# Redesigning a minibinder against an acyl-homoserine-lactone synthase

The binder covers the exposed edge of the target's N-terminal strand and the helix beside it. The strand offers backbone hydrogen bonds and two arginines, while the helix presents a tryptophan, small hydrophobic residues and more positive charge. The target is the acyl-homoserine-lactone synthase of Caballeronia calidae, and the binder is a 63-residue miniprotein. Every structure and outcome here is computed by structure prediction, and no binding has been measured.

Target sequence: MENSLRIIVRPYDKLSPSQRRALAQFRHEIFVNQLSWQLNEARAGLEMDQYDTHHATYVLAYSLDGELCGCARLISTIHRTMLAEQFKELLGSTPMPQARGVWELSRLAIRATSVGPATDWPIKAILRVIVSYTLKQGGRQLVGVMFLSMERLLRRIGVLTHRIAGSRTLDGKKAVACQMDLGSQTQLALGLR

Starting binder sequence: MLVKEYDYENYRIEVYKNGDSYEIHIYFYDEDEDDYNLMDVYALRNVTEEQLKEIIKYIVKEL

Structure prediction before any mutation:
Amino acid sequence: MENSLRIIVRPYDKLSPSQRRALAQFRHEIFVNQLSWQLNEARAGLEMDQYDTHHATYVLAYSLDGELCGCARLISTIHRTMLAEQFKELLGSTPMPQARGVWELSRLAIRATSVGPATDWPIKAILRVIVSYTLKQGGRQLVGVMFLSMERLLRRIGVLTHRIAGSRTLDGKKAVACQMDLGSQTQLALGLR
Amino acid sequence: MLVKEYDYENYRIEVYKNGDSYEIHIYFYDEDEDDYNLMDVYALRNVTEEQLKEIIKYIVKEL
Repeated sequence: MENSLRIIVRPYDKLSPSQRRALAQFRHEIFVNQLSWQLNEARAGLEMDQYDTHHATYVLAYSLDGELCGCARLISTIHRTMLAEQFKELLGSTPMPQARGVWELSRLAIRATSVGPATDWPIKAILRVIVSYTLKQGGRQLVGVMFLSMERLLRRIGVLTHRIAGSRTLDGKKAVACQMDLGSQTQLALGLR
Repeated sequence: MLVKEYDYENYRIEVYKNGDSYEIHIYFYDEDEDDYNLMDVYALRNVTEEQLKEIIKYIVKEL
């Protein structure tokens, strides 16, 4: 069962303290050590921010031996979001959406050393769960900040994305605010249709 | 594609096959919403049908 995953979907309040700690440690490893990170919440190897509230739902991927190896955070845009408050310059002149049909996807990551050469299977499995959950909640679009490497990966697997505005350099890396359409193209690319 | 589905207590279990991969979707009934909420997905790669049967049996036993 090489590369198999258990993927859970939990609101913030349904994560145990040990699950929250493991998530914060994993996020520190990925986002503090590898990405421009301007939020002031990283301390002692833990990364959490003010958007980790009861309005957030988490998609967490574990290897079958129980190691956390992937994560994502989902917040309905009717609530406060990281994109709206911390990355507004990436929206250009476009207003931040605030609608039940639009959700913010943030903190999307997968551990690069899972089993060998780059394969898209694990990220596609996580995306299937993210998209399925969001669609069931009435969401039709995901918005979020991503580096250009993630944008290229999503395009390679066939997920339909659009830049909201031009890219900006954040701590030496180019980032962009993107909108992901959850319609037929994305669903087909992920094997949901 | 969906290849098997059934209920077990307050859980609904759906099994999908995509090429040589299987996914087991586990939903739990929410009385307040009168609807099922997705809780877990087991995304299984490179498993035989015999292994799949054993995995489903184990998962259901742990529910």

The binder's fourth strand pairs with the target's first, with binder Met39, Val41 and Ala43 making backbone hydrogen bonds to target Val9, Ile7 and Leu5. Each round is built on the best design so far and compared with it. Changed residues always belong to the binder, and the partners they touch belong to the target.

## Round 1: Ser21 to Gly, Leu38 to Tyr

Ser21, on the third strand, hydrogen-bonds to Trp121, and Leu38, on the fourth, rests against Val9. With Gly and Tyr in their places, predicted affinity is about the same, and the starting design stays. Gly21 makes no lasting contact, while Tyr38 moves over to Arg10, Pro11 and Lys14. Binder Glu14 replaces binder Asp35 in a salt bridge with target Lys136, so gains and losses may simply cancel.

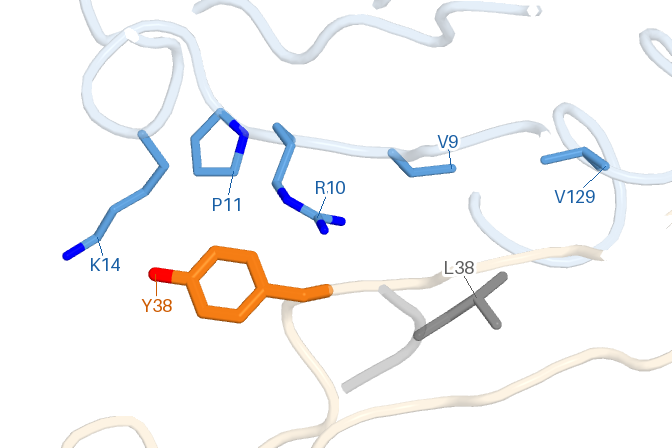
Leu38 to Tyr near target Val9, Arg10, Pro11 and Lys14, with the old side chain gray, the new one orange and target residues blue. These views use one predicted model apiece and draw its polar contacts as dashes; only those that persist from model to model count as bonds in the text.

## Round 2: Tyr8 to Phe, Arg45 to Lys

Tyr8, on the first strand, has no regular partner. Arg45, on the fourth, lies against Trp121 and bonds through its backbone to Ser4. Predicted affinity is essentially unchanged, and neither change is kept. Phe8 stays out of the interface and Lys45 preserves both interactions, suggesting that another long, positive side chain can do this job.

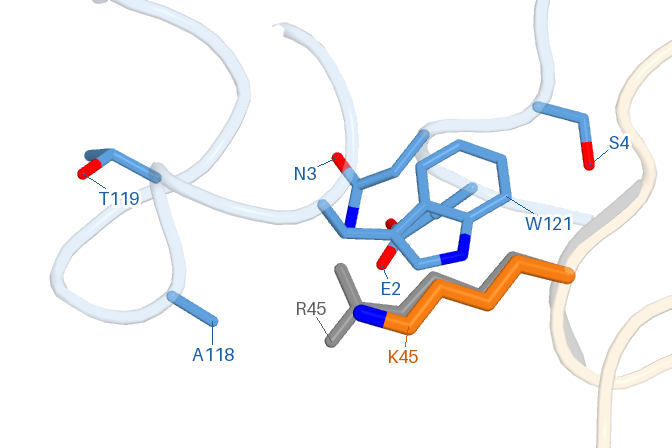
Arg45 to Lys beside target Asn3, Ser4 and Trp121.

## Round 3: Ser21 to Ala, Asp40 to Glu, Arg45 to His, Val47 to Ile

Ser21 and Arg45 both meet Trp121, Asp40 on the pairing strand forms salt bridges with Arg6 and Arg10, and Val47 touches Met1 from a loop. The variant has lower predicted affinity and is set aside. Ala21 touches Trp121 but cannot hydrogen-bond to it, and Glu40 keeps Arg6 while exchanging Arg10 for Ile8. His45 adds a bond to the backbone of Glu2, and Ile47 still meets Met1. The lost polar contacts may matter, but no single change can be blamed.

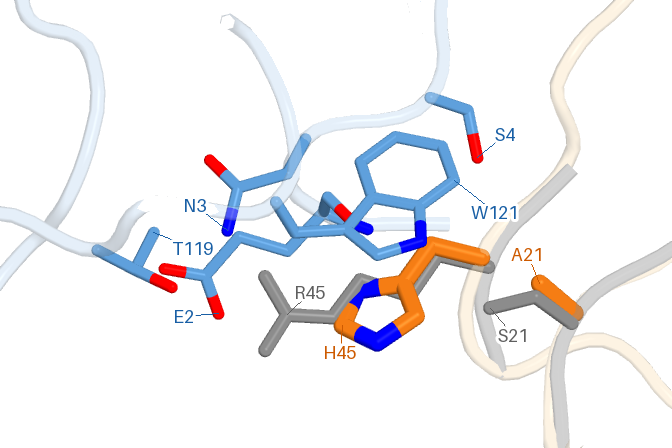
Arg45 to His and Ser21 to Ala, with target Glu2, Ser4 and Trp121.

## Round 4: Asp34 to Asn, Met39 to Ile, Arg45 to Lys, Ile55 to Leu

Asp34 has no regular partner, Met39 meets Val9 and Arg10, Arg45 meets Ser4 and Trp121, and Ile55 touches Met1 from the binder's helix. These changes leave predicted affinity about level and are not carried forward. Ile39 loses the side-chain contact with Arg10, and Leu55 only grazes Met1. Positions 39 and 45 keep their backbone bonds, which probably explains the tolerance.

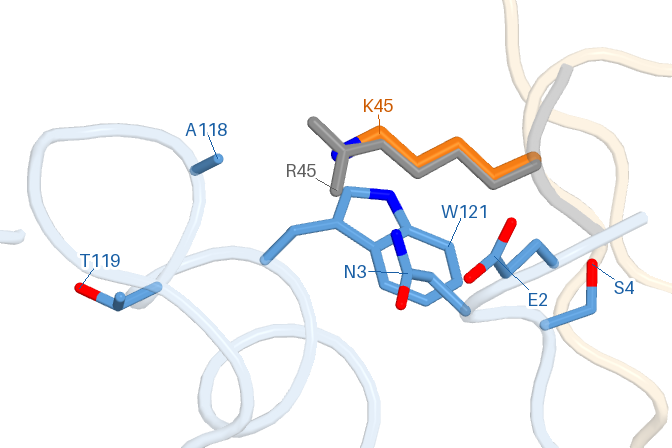
Arg45 to Lys with target Ser4, Thr119 and Trp121.

## Round 5: Ser21 to Thr, Asp40 to Leu, Leu44 to Asp, Ile55 to Tyr

Ser21 bonds to Trp121, Asp40 pairs with both arginines, Leu44 on the same strand brushes Ser4 and Trp121, and Ile55 touches Met1. Predicted affinity is far lower, and the variant is dropped. The binder cannot be placed reliably, so there are no new contacts to read. Removing the charge at 40 is one suspect among four.

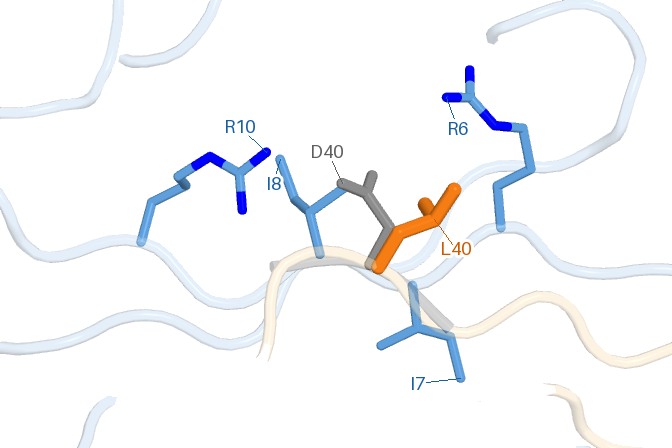
Asp40 to Leu near target Arg6, Ile8 and Arg10.

## Round 6: Asp40 to Trp

Here only Asp40, the partner of Arg6 and Arg10, is replaced. The result is a much lower predicted affinity, so Asp stays. Trp40 leans on Arg6 but forms no salt bridge, and the backbone bond from binder Met39 to target Val9 disappears. The bulky ring seems to disturb strand pairing as well as removing the charge.

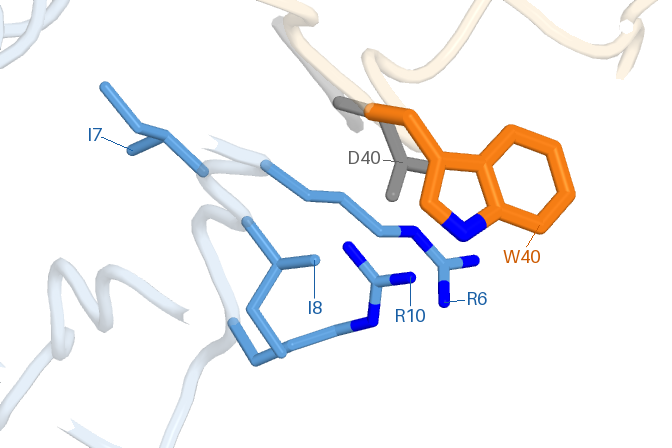
Asp40 to Trp beside target Arg6 and Arg10.

## Round 7: Asp40 to Gln

Gln puts a neutral amide where Asp40 bridges the two arginines. Predicted affinity is lower, and the change is discarded. Gln40 hydrogen-bonds to Arg6 and touches Ile8, while binder Tyr42 loses its own bond to Arg6. A neutral hydrogen bond appears to be a poor substitute for the salt bridges.

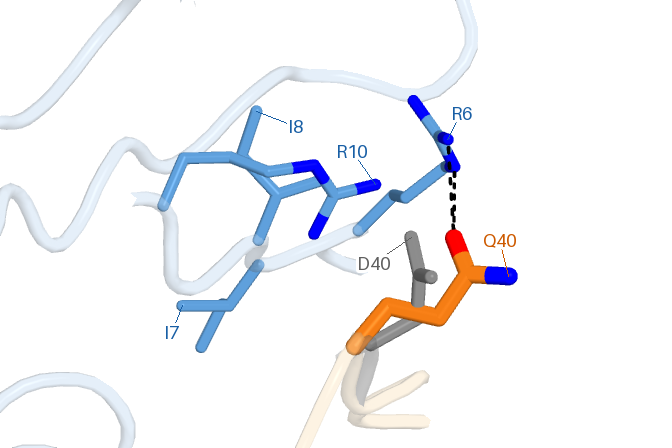
Asp40 to Gln with target Arg6, Ile8 and Arg10.

## Round 8: Asp40 to Asn

Asn has nearly the shape of Asp40 but faces Arg6 and Arg10 without a charge. It too gives lower predicted affinity, and the starting design stands. Asn40 makes a hydrogen bond to Arg10, and binder Tyr42 again loses its bond to Arg6. With size held constant, this is the clearest sign that negative charge matters here.

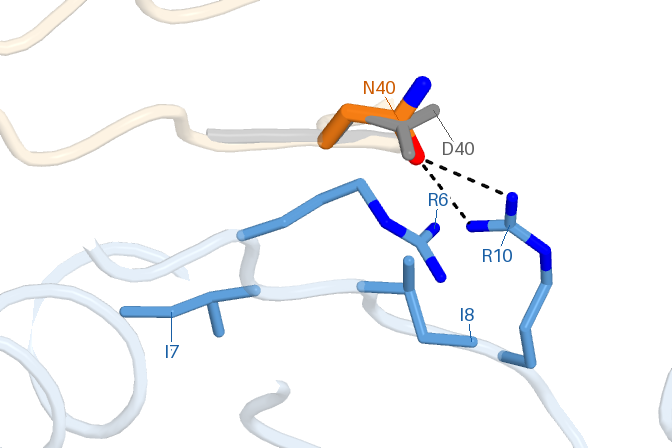
Asp40 to Asn near target Arg6 and Arg10.

## Round 9: Ala43 to Gln

Ala43 pairs with the backbone of Leu5 and sets its methyl against Trp121. With Gln, predicted affinity is lower, so Ala is retained. Gln43 keeps the pairing, adds a backbone bond to Ser4 and reaches Ala125, but leaves Trp121. Binder Ser21 also loses its bond to that tryptophan. The space between target strand and helix probably suits a small side chain.

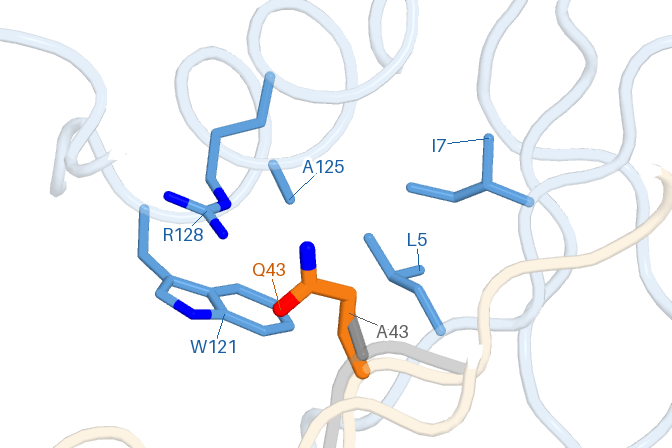
Ala43 to Gln among target Leu5, Trp121 and Ala125.

## Round 10: Tyr36 to Leu, Asp40 to Leu, Ala43 to Lys, Asn46 to Asp

Tyr36 on the fourth strand skims Lys136, and Asn46 in the following loop skims Met1. Asp40 holds the arginines, and Ala43 meets Leu5 and Trp121. Far lower predicted affinity rules this combination out, and no dependable binding mode emerges. Losing the acid at 40 and enlarging 43 each cost something in earlier rounds, so both plausibly contribute.

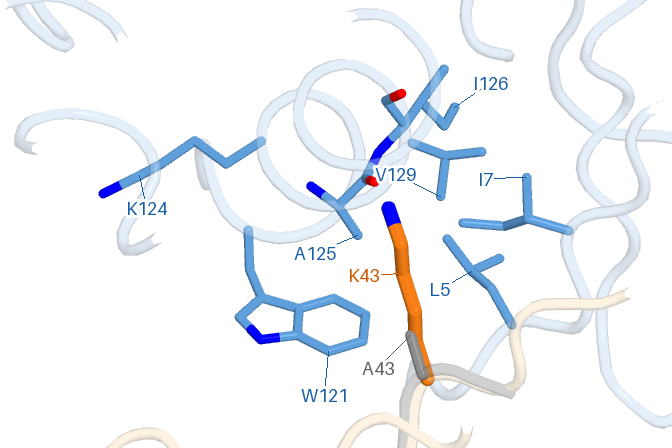
Ala43 to Lys, laid onto the earlier design's pose, with target Leu5, Trp121 and Ala125.

## Round 11: Leu44 to Tyr

Leu44 makes only glancing contact with Ser4 and Trp121. Tyr gives higher predicted affinity, and this becomes the best design so far. The ring lies against Ser4, perhaps covering the target strand more fully than Leu does. Binder Ser21 adds close contact with Trp121, binder Arg45 shifts its backbone bond from Ser4 to Asn3, and binder Val47 and Ile55 release Met1. The same Arg45 shift occurs with Gln40 and Asn40, so it alone is unlikely to explain the gain.

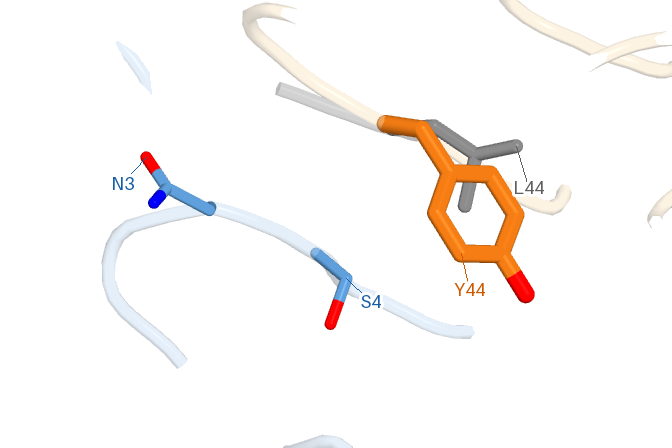
Leu44 to Tyr beside target Asn3 and Ser4.

## Round 12: Tyr36 to Phe, Arg45 to Phe

Tyr36 just reaches Lys136, while Arg45 now lies against Asn3 and Trp121. Predicted affinity is much lower with the two phenylalanines, and neither is kept. Phe36 still grazes Lys136, and Phe45 retains its predecessor's contacts and adds Ala118. The contacts do not explain the drop, though the lost charge at 45 is a candidate.

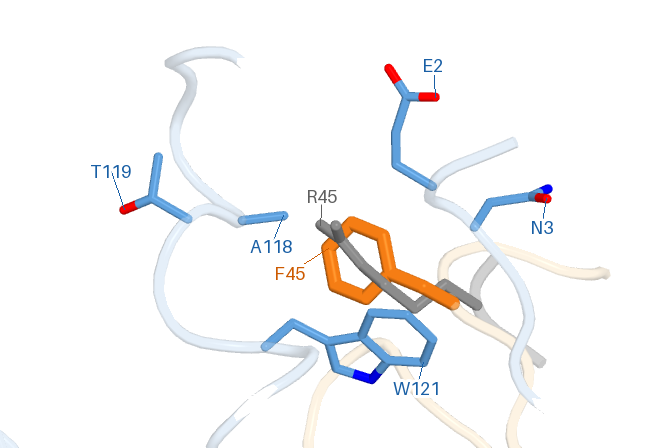
Arg45 to Phe with target Asn3, Ala118 and Trp121.

## Round 13: Ser21 to Trp, Arg45 to Ser

Both Ser21 and Arg45 contact Trp121, and Arg45 also meets Asn3. Replacing them leaves predicted affinity far lower, so the Tyr44 design stays. Trp21 turns to Arg128, and Ser45 keeps only the backbone bond to Asn3. Neither now touches Trp121, which is a likely cause of the loss.

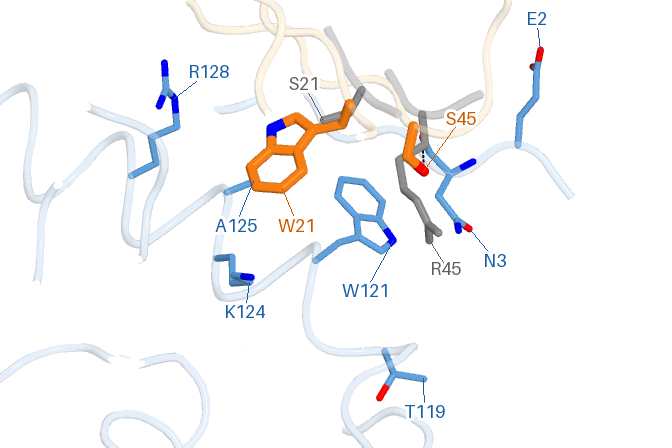
Arg45 to Ser and Ser21 to Trp, with target Asn3, Trp121 and Arg128.

## Round 14: His25 to Tyr, Asp40 to Glu

His25, on the third strand, has no consistent partner, and Asp40 bridges Arg6 and Arg10. Predicted affinity is higher, and both changes join Tyr44 in the best design so far. Tyr25 lightly touches Arg128, Val129 and Ser132 on the helix. Glu40 keeps the Arg6 salt bridge and lays its longer chain against Ile8, while binder Asn18 gains contact with Arg128. Glu40 also appears in round 3's loss, so it is evidently workable here but cannot be credited alone.

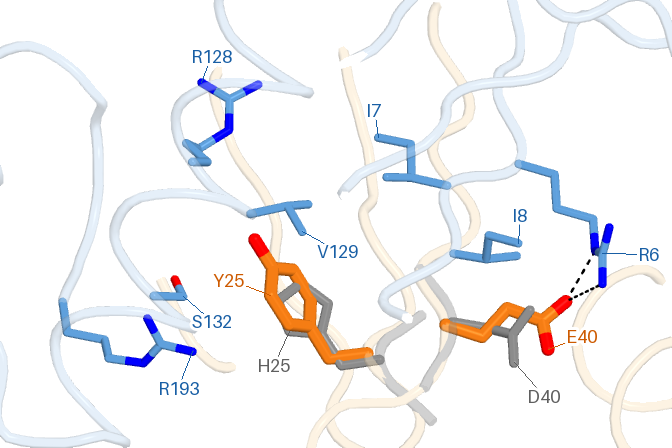
Asp40 to Glu and His25 to Tyr, with target Arg6, Ile8, Arg128, Val129 and Ser132.

## Round 15: Tyr16 to Glu, Tyr36 to Asn, Val41 to Tyr, Tyr44 to Asn

Tyr16, on the second strand, has no regular partner, and Tyr36 now makes a backbone bond with Lys136. Val41 pairs with Ile7 and touches Val129, and Tyr44 covers Ser4. This set has far lower predicted affinity and is abandoned, with no trustworthy placement of the binder. Crowding at 41 and losing the ring at 44 are reasonable guesses, though neither is isolated.

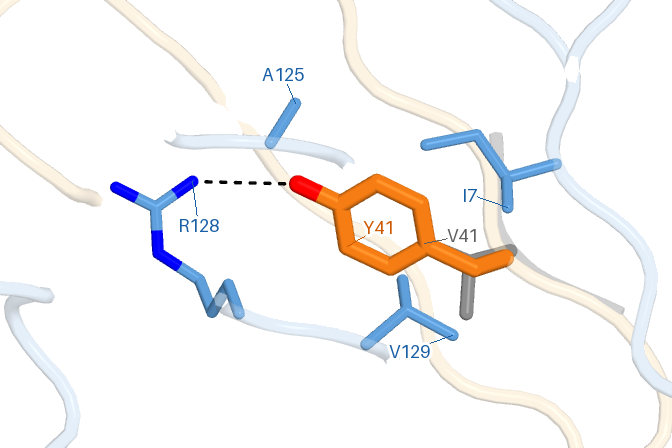
Val41 to Tyr among target Ile7, Ala125, Arg128 and Val129.

## Round 16: Tyr16 to Met, Tyr25 to Trp, Asp35 to Trp, Leu38 to Trp

Tyr16 is off the interface, Tyr25 brushes the helix, Asp35 forms a salt bridge with Lys136, and Leu38 rests on Val9. Predicted affinity comes out much lower, and nothing is carried forward. Trp25 sits more firmly on Arg128, Val129 and Ser132, and Trp38 moves to Arg10, while Met16 and Trp35 find no partner. The added bulk may not repay the lost salt bridge and the departure of position 38 from Val9.

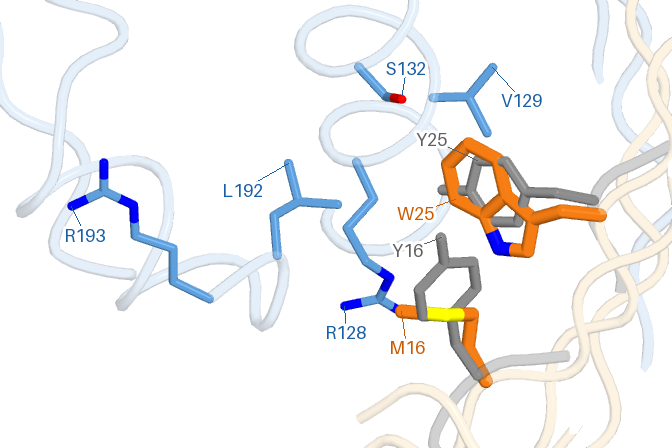
Tyr25 to Trp and Tyr16 to Met, with target Arg128, Val129, Ser132 and Leu192.

## Round 17: Tyr27 to Val, Leu38 to Val

Tyr27, on the third strand, lies against Lys136, and Leu38 against Val9. The two valines give far lower predicted affinity and are rejected. Val27 still meets Lys136, but Val38 scarcely reaches Val9. Binder Glu14 takes over the Lys136 salt bridge from binder Asp35, as it does harmlessly in round 1. Thinner packing from the smaller side chains is therefore the likelier cause.

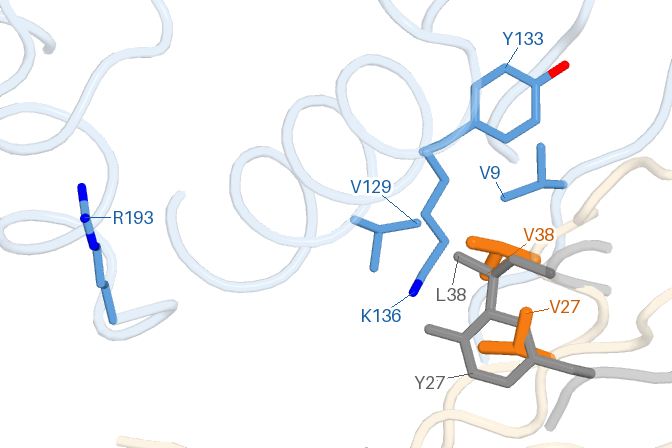
Leu38 to Val and Tyr27 to Val near target Val9, Tyr133 and Lys136.

## Round 18: Glu5 to Val, Tyr6 to Phe, Asn18 to Phe, Met39 to Ile

Glu5 and Tyr6, on the first strand, have no regular partners. Asn18, on the second, touches Arg128 and bonds to the backbone of Gly191, while Met39 makes backbone bonds with Val9 and Arg10. Predicted affinity is higher, and all four changes are kept. Phe18 gives up the hydrogen bond but spreads over Arg128, Gly191 and Leu192. Ile39 preserves its backbone bonds, and Val5 and Phe6 stay out of contact. The new hydrophobic contact is an appealing explanation, but Phe18 is never tested alone.

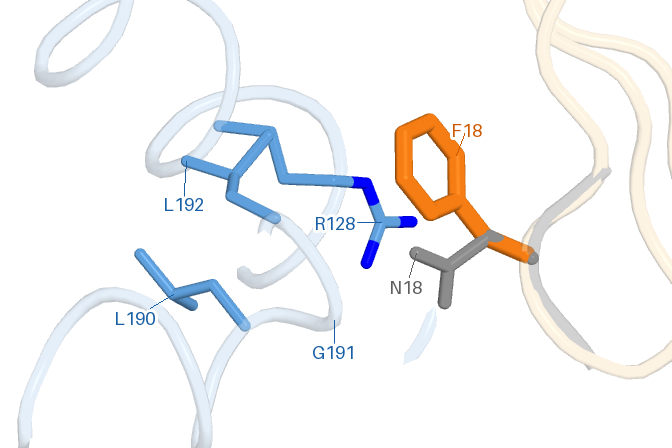
Asn18 to Phe with target Arg128, Leu190, Gly191 and Leu192.

## The final design

The round 18 design is the best overall, with a confidently modelled interface and far higher predicted affinity than the start. It carries Val5, Phe6, Phe18, Tyr25, Ile39, Glu40 and Tyr44.

Final binder sequence: MLVKVFDYENYRIEVYKFGDSYEIYIYFYDEDEDDYNLIEVYAYRNVTEEQLKEIIKYIVKEL

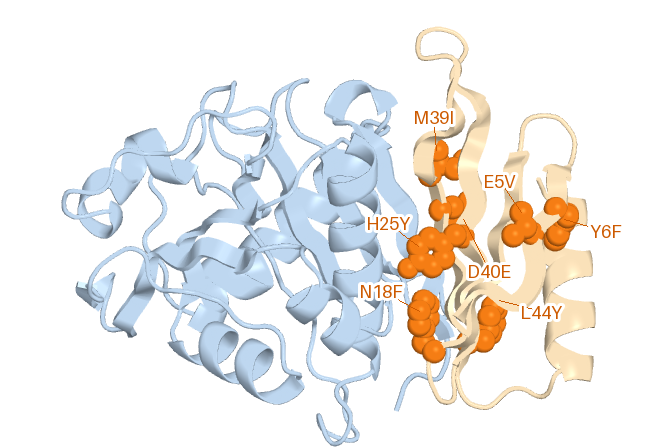
The final complex, with the target pale blue, the binder pale orange and the side chains that differ from the start as orange spheres.

## What this target wants from a binder

The predictions favor a strand that pairs with the target from Asn3 to Val9, through binder positions 45, 43, 41 and 39. Single changes give the firmest guidance along it: an acid at 40 facing target Arg6, a small residue at 43 beside target Trp121, and Tyr at 44 over target Ser4.

Evidence from combined changes is softer. It favors Arg or Lys at 45 and a small residue such as Ser at 21, both near target Trp121. It also supports Val at 41 against target Val129, Leu at 38 against target Val9, and aromatic residues at 18 and 25 near target Arg128. Binder Glu23 and Asp35 supply acids for target Arg128 and Lys136 in the final model.

The predictions argue against neutralizing binder position 40, enlarging 43, abandoning target Trp121 or shrinking binder 27 and 38 together. Bulk alone does not seem to help, since every variant that adds a tryptophan has far lower predicted affinity.